# Mutating an antibody against a nuclear transport factor 2 family protein

A cysteine sat on a strand of our target, touched by both chains of the starting antibody Fv. The target was a bacterial nuclear transport factor 2 family protein, and the site spread from its strands across neighbouring helices and loops.

Here was the target: MQTTRDLTAIGETVHTYFEGMHLGDTARLRQAFHPQAFLFGYFNDAFCHDSLDAWMREVESTPKPAENGEPFDMRIVATDVTGRVATVKVAALYLGLRFTDYLTLAQFGERWQIVNKAYHHD

And here was the starting antibody: VH: QVQLVQSGAEVKKPGASVKVSCKASGYTFLYHYMHWVRQAPGQGLEWMGRIAPVNGKTKYAPRLQDRVTMTRDTSTSTVYMELSSLRSEDTAVYYCARDFMFNRLDYWGQGTTVTVSS VL: DVVMTQSPLSLPVTLGQPASISCKSSQSLDPYSSFSAPHWFQQRPGQSPRRLIYKVSNRASGVPDRFSGSGSGTDFTLKISRVEAEDVGVYYCMQYFDYKITFGQGTRLEIK

Structure prediction before any mutation:
């Protein structure tokens, strides 16, 4: 079924994102994200607005969760697909903080890529 | 509460070395980089470099890279800054300050006065 | 390297009056990067610096609302709406870029 294939492909993209975050692996993160993707969110109650390139530079200069011995604890909470777009809610441990992500994905040919991440931490 | 407690004042002669410590408490030591910033009398703030506690990797200001060494001891949550071949112009207050993503230099140590005189 | 230029370097102010400090960066702030956004620090006489403003306009915890920050591109401003005696000290702007930290020269605020 087309919907089942879409859910599988979306899941693969989001798990690539999880691995990229945990490993601090910008190559994996760039595979999961569209090059024009943006990140919006709140950190310590301050609004943040970042391009993918700006975020990749920060990931390169930030401690890597796997190197710190942080457990891998990232999961999909919900997925909603309509046509060639989807939303995915994520719960993630990242650098000692509990994040909720709302990912927006779009289909480009056979690939699903994240075009927006909105985030908040506990 | 976050605290950064530095070692006491030092008086040194030109050509000697000094090693200043900064003991961190009240947060996860490995998740924050530590920077060192100095201030000569009557002068502004000068960034010296930073250390990543998790792996000990450092980045130094180019002007100081031949004379500065930063280390850490993860078992005591302490970072160290050593400055060698001291000159009178190194007379300053030396500060440690922590860094995590958007929380750049949000907490500072009390400062350590280093006086270099003959 | 990034250069941060402050103006004025000396700022005498009457109690209760506003104060404004300018900081100009040699490198334009990327509007799509929160990580390199300038910060402001206060150093009272005999004390360590403390963070006042982070990411251009966000007040740090415990900082009174009479302090505000603004700016974009290369031009940034710290304002104190009504100067109080406790505001005496030196104010620094700072930019983080590619692991490096650069401070402005400092602005000495004094009560005249």

Every structure and binding effect you will hear about was computed, and would need experiments to confirm it.

I will mark heavy-chain residues HC and light-chain residues LC, so any residue without a prefix belongs to the target. Numbering runs sequentially along each chain rather than following an antibody scheme. A script made each candidate from the best design so far, which I will call the template.

## LC p.Tyr32Gly

We began in the first light-chain loop, with glycine replacing LC Tyr32. The ring had rested against Phe38 and His49, while the backbone hydrogen-bonded to that of Ser51. Predicted affinity decreased, and no reliable pose emerged. In this background, a more flexible loop may have been hard to hold in place.

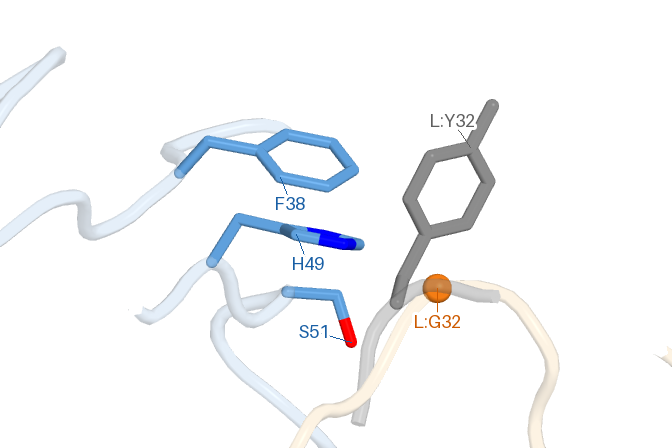
LC p.Tyr32Gly, with the old side chain gray, the new residue orange, and target Phe38, His49 and Ser51 blue. These views use one predicted model apiece and draw its polar contacts as dashes; the text follows the consensus of the predictions, so the two can differ.

## HC p.Leu30Tyr and LC p.Pro31Gly

Next, HC Leu30, which grazed Pro63 and Asn68, became tyrosine, and LC Pro31, which brushed His49, became glycine. Computed binding went down. The antibody could not be placed with confidence, so added bulk and lost proline stiffness both remained possible causes.

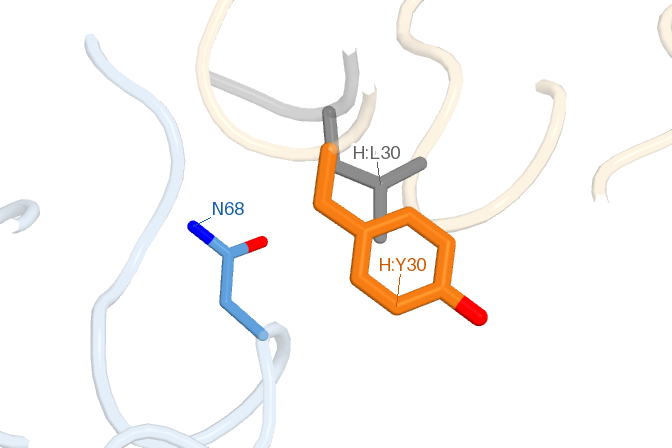
HC p.Leu30Tyr beside target Asn68.

## LC p.Tyr32Thr

This candidate exchanged the ring that lay against Phe38 and His49 for threonine. Predicted affinity was essentially unchanged, and the template stayed. LC Thr32 still met Phe38 and kept the backbone bond to Ser51, while neighbouring serines gained bonds to His49 and Asp50. The ring itself seemed dispensable.

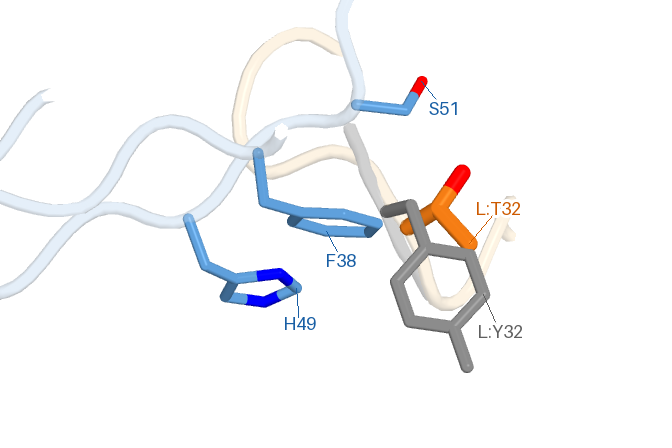
LC p.Tyr32Thr with target Phe38, His49 and Ser51.

## HC p.Leu30Thr and LC p.Tyr32Gly

Now threonine replaced HC Leu30, loosely adjacent to Pro63 and Asn68, while glycine again removed the ring from Phe38 and His49. The modelled interaction got stronger, and this became the template.

HC Thr30 hydrogen-bonded to Asn68 through both backbone and side chain. LC Gly32 only skimmed the strand, but LC Ser33 and LC Ser34 gained bonds to Asp50 and His49, respectively. Since the glycine alone had lost ground, the threonine apparently made the difference, probably by giving the target's amide a polar partner.

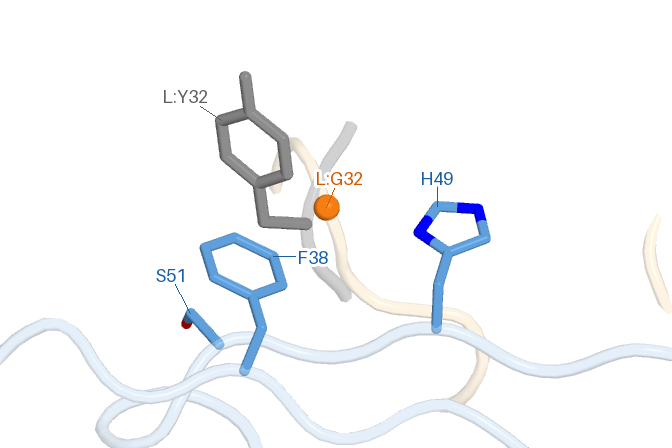
LC p.Tyr32Gly near target Phe38, His49 and Ser51.

## HC p.Tyr31Met and LC p.Asp98Asn

HC Tyr31 lay against Asn68, Leu95 and Gly96 and hydrogen-bonded to Glu70, whereas LC Asp98 had no consistent partner. Changing them to methionine and asparagine was predicted to weaken binding greatly. No dependable pose remained. I would suspect the lost ring and hydroxyl, although neither mutation was tested alone.

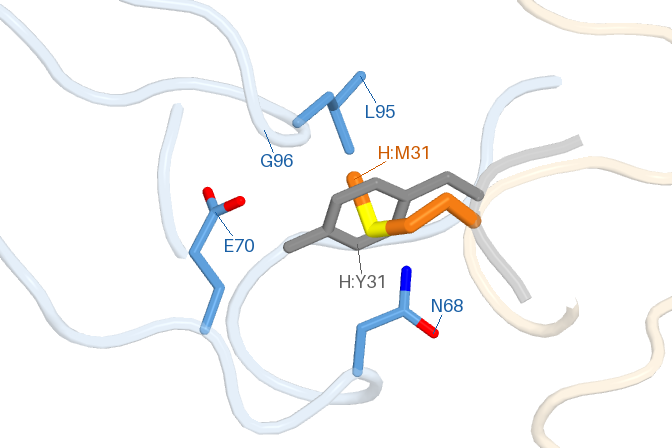
HC p.Tyr31Met among target Asn68, Glu70, Leu95 and Gly96.

## HC p.Phe102Met, LC p.Ser34Leu and LC p.Asp98Gln

Methionine replaced HC Phe102, which touched Phe43 and Cys48. Leucine replaced LC Ser34, which touched Cys48 and bonded to His49 and Asp50, and the unengaged LC Asp98 became glutamine. The modelled interaction got weaker.

The methionine and leucine preserved the packing, the glutamine grazed Arg57, and LC Tyr99 reached Glu60. The serine's hydrogen bonds vanished, however, which plausibly outweighed those gains.

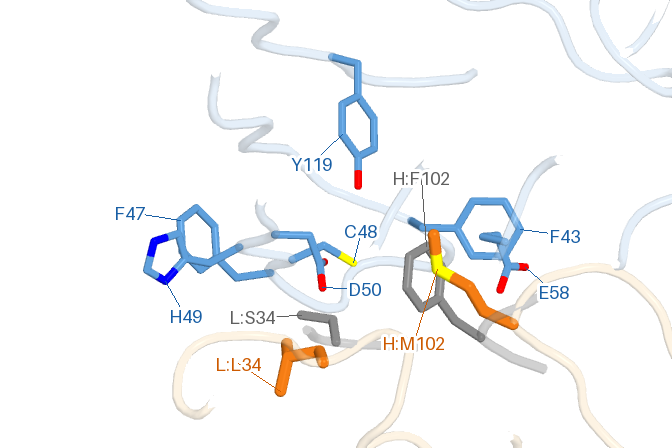
LC p.Ser34Leu and HC p.Phe102Met around target Phe43, Cys48, His49 and Asp50.

## HC p.Ala52Ile

Here HC Ala52, which made no steady contact with the target, grew into isoleucine. Computed binding went down sharply, leaving no trustworthy pose. The contacts offered no explanation, though the branched side chain may have lacked room in this template.

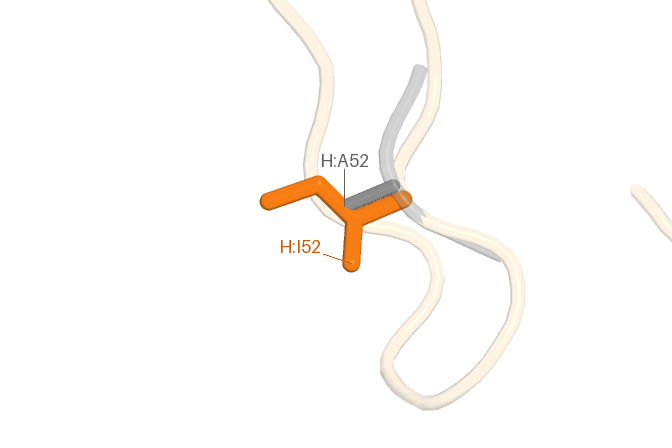
HC p.Ala52Ile, with no target residue close enough to be drawn.

## HC p.Asn103Met

HC Asn103, hydrogen-bonded to Asn44, became methionine. Computed binding held about level, and the mutation was not kept. Methionine leaned on Phe43 instead. Elsewhere, LC Phe35 bonded to Asp50 and LC Tyr96 to Ser61, while HC Tyr33 lost its bond to Ser61. It looked like an even trade.

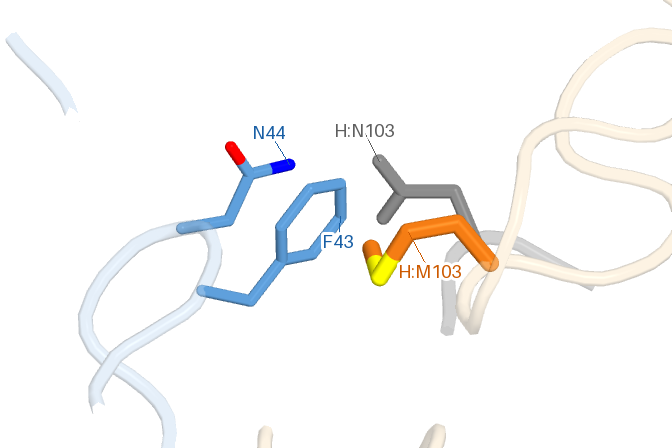
HC p.Asn103Met beside target Phe43 and Asn44.

## HC p.Tyr31Asn and HC p.Arg50Thr

Asparagine took the place of HC Tyr31 at Asn68, Glu70, Leu95 and Gly96, and threonine replaced HC Arg50, which just reached Ser61. Predicted affinity decreased steeply, with no convincing placement. Both candidates lacking this tyrosine had now fared badly, suggesting that it mattered, though each carried another mutation.

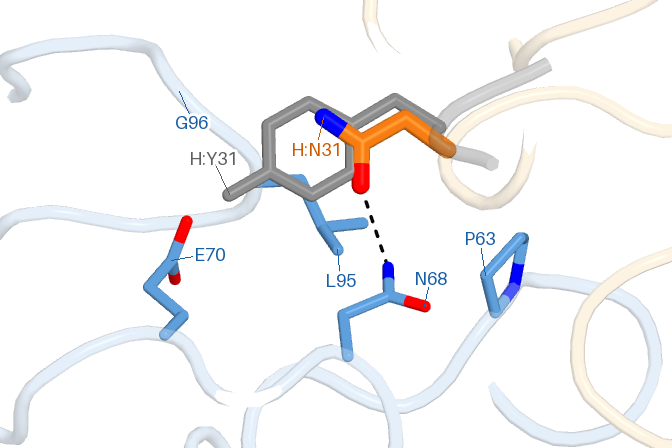
HC p.Tyr31Asn with target Pro63, Asn68, Glu70, Leu95 and Gly96.

## HC p.Met101Tyr, HC p.Asn103Val and LC p.Phe35Lys

HC Met101 brushed Glu58 and Thr62, HC Asn103 bonded to Asn44, and LC Phe35 nestled against Asp50, Ala54, Trp55 and Glu58. With tyrosine, valine and lysine in their places, the modelled interaction got much weaker. The pose was unresolved, but a flexible, charged lysine was perhaps a poor substitute for a ring lying against the helix.

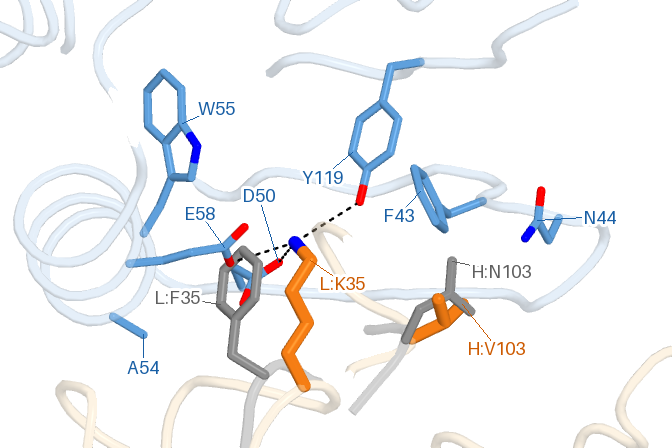
LC p.Phe35Lys and HC p.Asn103Val near target Asn44, Asp50, Ala54, Trp55 and Glu58.

## HC p.Phe100Ser, HC p.Arg104Gly and LC p.Tyr96Ala

These mutations shortened three side chains. HC Phe100 had contacted Phe43, Leu95 and Leu97, HC Arg104 had formed a salt bridge with Glu58, and LC Tyr96 had skimmed Glu58 and Ser61. Computed binding went far down, and no clear pose survived. Losing hydrophobic packing and a charge pair together may have been too much.

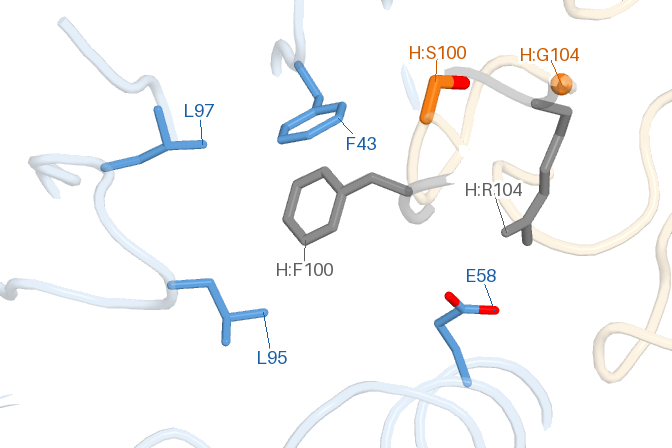
HC p.Phe100Ser and HC p.Arg104Gly with target Phe43, Glu58, Leu95 and Leu97.

## LC p.Ser33Met, LC p.Ser34Gln and LC p.Asn58Val

Back at the strand, LC Ser33 bonded to Asp50, LC Ser34 engaged Cys48, His49 and Asp50, and LC Asn58 lightly touched Ala46. Substituting methionine, glutamine and valine was predicted to weaken binding severely. Without a credible pose, I can only infer that longer side chains hindered the loop's close approach.

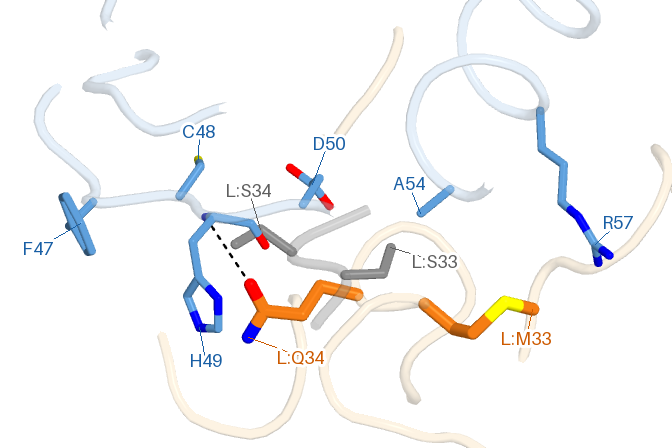
LC p.Ser34Gln and LC p.Ser33Met beside target Cys48, His49 and Asp50.

## HC p.Tyr33Asn, HC p.Phe100Leu and HC p.Met101Arg

Asparagine replaced HC Tyr33, which covered Ser61, Thr62 and Pro63 and bonded to the backbone there. Leucine replaced HC Phe100 at Phe43, Leu95 and Leu97, and arginine replaced HC Met101, in light contact with Glu58 and Thr62. Predicted affinity increased, and all three entered the template.

HC Asn33 retained the Ser61 bond and Pro63 contact, while HC Leu100 made only glancing contacts. HC Arg101 settled against Glu58, HC Val54 reached Pro63, and LC Tyr96 bonded to Ser61. Positive charge probably suited the glutamate, but no mutation could claim the credit alone.

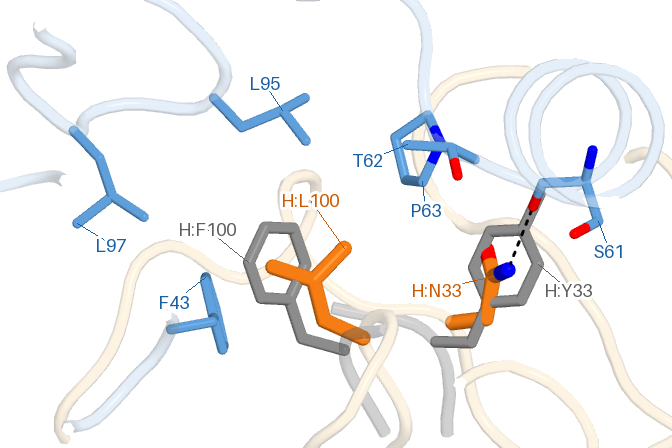
HC p.Tyr33Asn and HC p.Phe100Leu among target Phe43, Ser61, Thr62, Pro63 and Leu95.

## HC p.Ala52Ile

HC Ala52 still had no regular partner, and again it became isoleucine. This time computed binding went up, and the mutation was carried forward.

Isoleucine fitted against Ser61 and Pro63. HC Arg50 gained a bond to Ser61, HC Asn55 pressed against Glu67, and LC Asp98 met Arg57, although LC Tyr96 lost its Ser61 bond. Why the reversal? The three intervening mutations had changed the setting, and shrinking HC Tyr33, which had covered the same patch, probably made room.

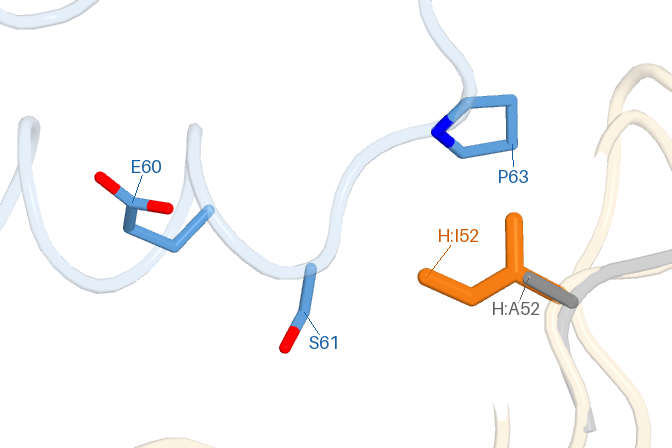
HC p.Ala52Ile with target Glu60, Ser61 and Pro63.

## LC p.Ser33Asp

LC Ser33, by now only grazing His49, Asp50 and Ala54, became aspartate. The modelled interaction stayed about the same, so the template stood. Aspartate touched Ala54 and formed a salt bridge with Arg57, but sat near the negative Asp50. Among other shifts, LC Ser34 lost its Cys48 contact and backbone pairing with His49. Gains and costs seemingly cancelled.

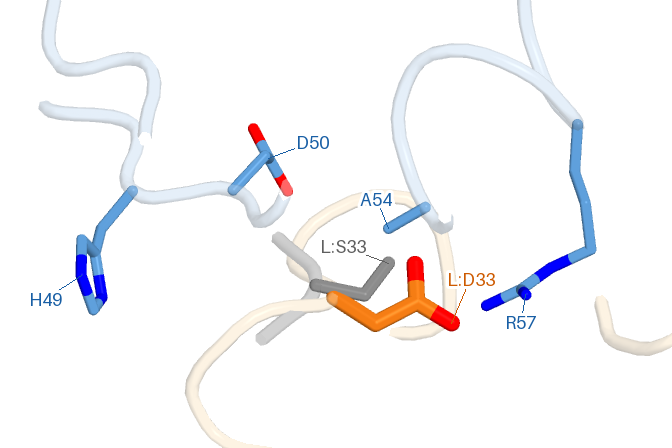
LC p.Ser33Asp near target His49, Asp50, Ala54 and Arg57.

## HC p.Asn33Tyr and LC p.Gly32Tyr

Two original tyrosines returned, replacing HC Asn33 at Ser61 and Pro63, and LC Gly32, now paired with the backbone of Ser51. Predicted affinity decreased greatly, and the pose became uncertain. Crowding between HC Tyr33 and HC Ile52 would fit, since that combination had also fared badly before, but the light-chain mutation could have contributed.

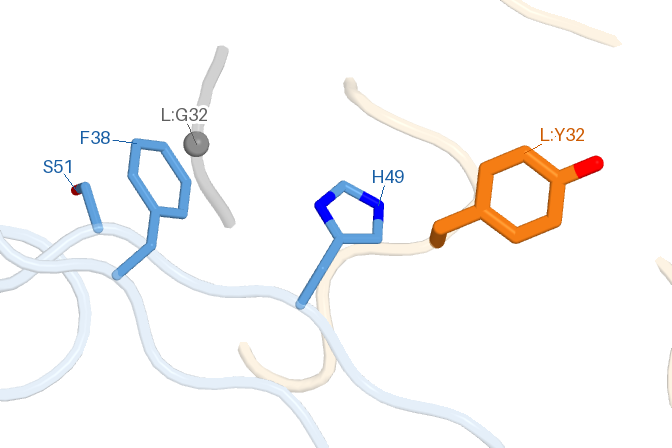
LC p.Gly32Tyr laid onto the earlier design's pose, with target Phe38, His49 and Ser51.

## HC p.Thr30Gln and HC p.Arg101Lys

HC Thr30 hydrogen-bonded to Asn68, while HC Arg101 lay against Glu58 and now bonded to Thr62 and Tyr94. Exchanging them for glutamine and lysine was predicted to weaken binding substantially.

The newcomers still touched Asn68 and Glu58, respectively, but those hydrogen bonds disappeared, although HC Asn103 gained one to Asn44. Preserving polarity and charge was apparently insufficient without the geometry, at one position or both.

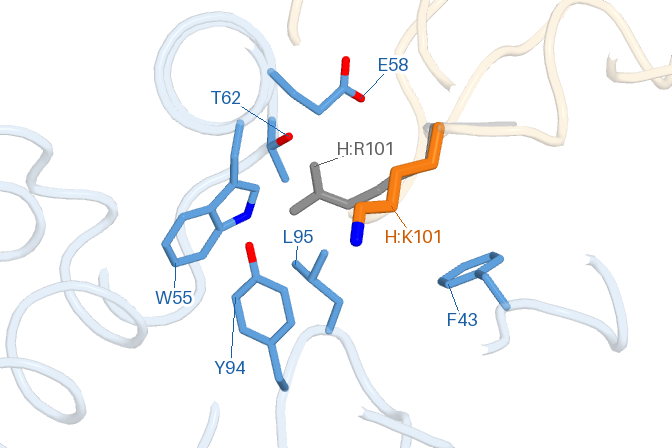
HC p.Arg101Lys among target Trp55, Glu58, Thr62 and Tyr94.

## The resulting antibody

The best design was the template left by the second test of HC p.Ala52Ile: VH: QVQLVQSGAEVKKPGASVKVSCKASGYTFTYHNMHWVRQAPGQGLEWMGRIIPVNGKTKYAPRLQDRVTMTRDTSTSTVYMELSSLRSEDTAVYYCARDLRFNRLDYWGQGTTVTVSS VL: DVVMTQSPLSLPVTLGQPASISCKSSQSLDPGSSFSAPHWFQQRPGQSPRRLIYKVSNRASGVPDRFSGSGSGTDFTLKISRVEAEDVGVYYCMQYFDYKITFGQGTRLEIK

It also carried HC p.Leu30Thr, HC p.Tyr33Asn, HC p.Phe100Leu, HC p.Met101Arg and LC p.Tyr32Gly. Predicted affinity had increased greatly over the start, with moderate confidence in the modelled interface.

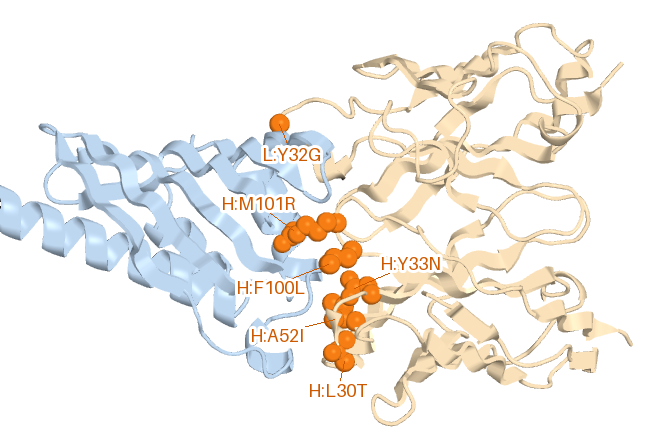
The final complex, with the target pale blue, the antibody pale orange, and side chains differing from the start as orange spheres.

## What this target wanted

Along the strand from Cys48 to Ser51, the predictions favored backbone hydrogen bonding, with a small, polar LC Ser34. Nearby they favored hydrophobic packing, from LC Phe35 against Ala54 and Trp55 and HC Phe102 against Phe43 and Cys48.

Around Asn68 and Glu70, they favored the short hydroxyl side chain of HC Thr30 and the aromatic HC Tyr31. At Glu58 they favored arginines, with HC Arg104 supplying a salt bridge and HC Arg101 reaching on to Thr62 and Tyr94. At Ser61 and Pro63 they favored a compact HC Asn33 beside a hydrophobic HC Ile52.

Many of these preferences rested on combined mutations, so hold them loosely. The predictions argued against enlarging LC Ser34, removing the rings of HC Tyr31 or LC Phe35, and pairing HC Tyr33 with HC Ile52. They also favored giving a rejected mutation another look once its neighbours had changed.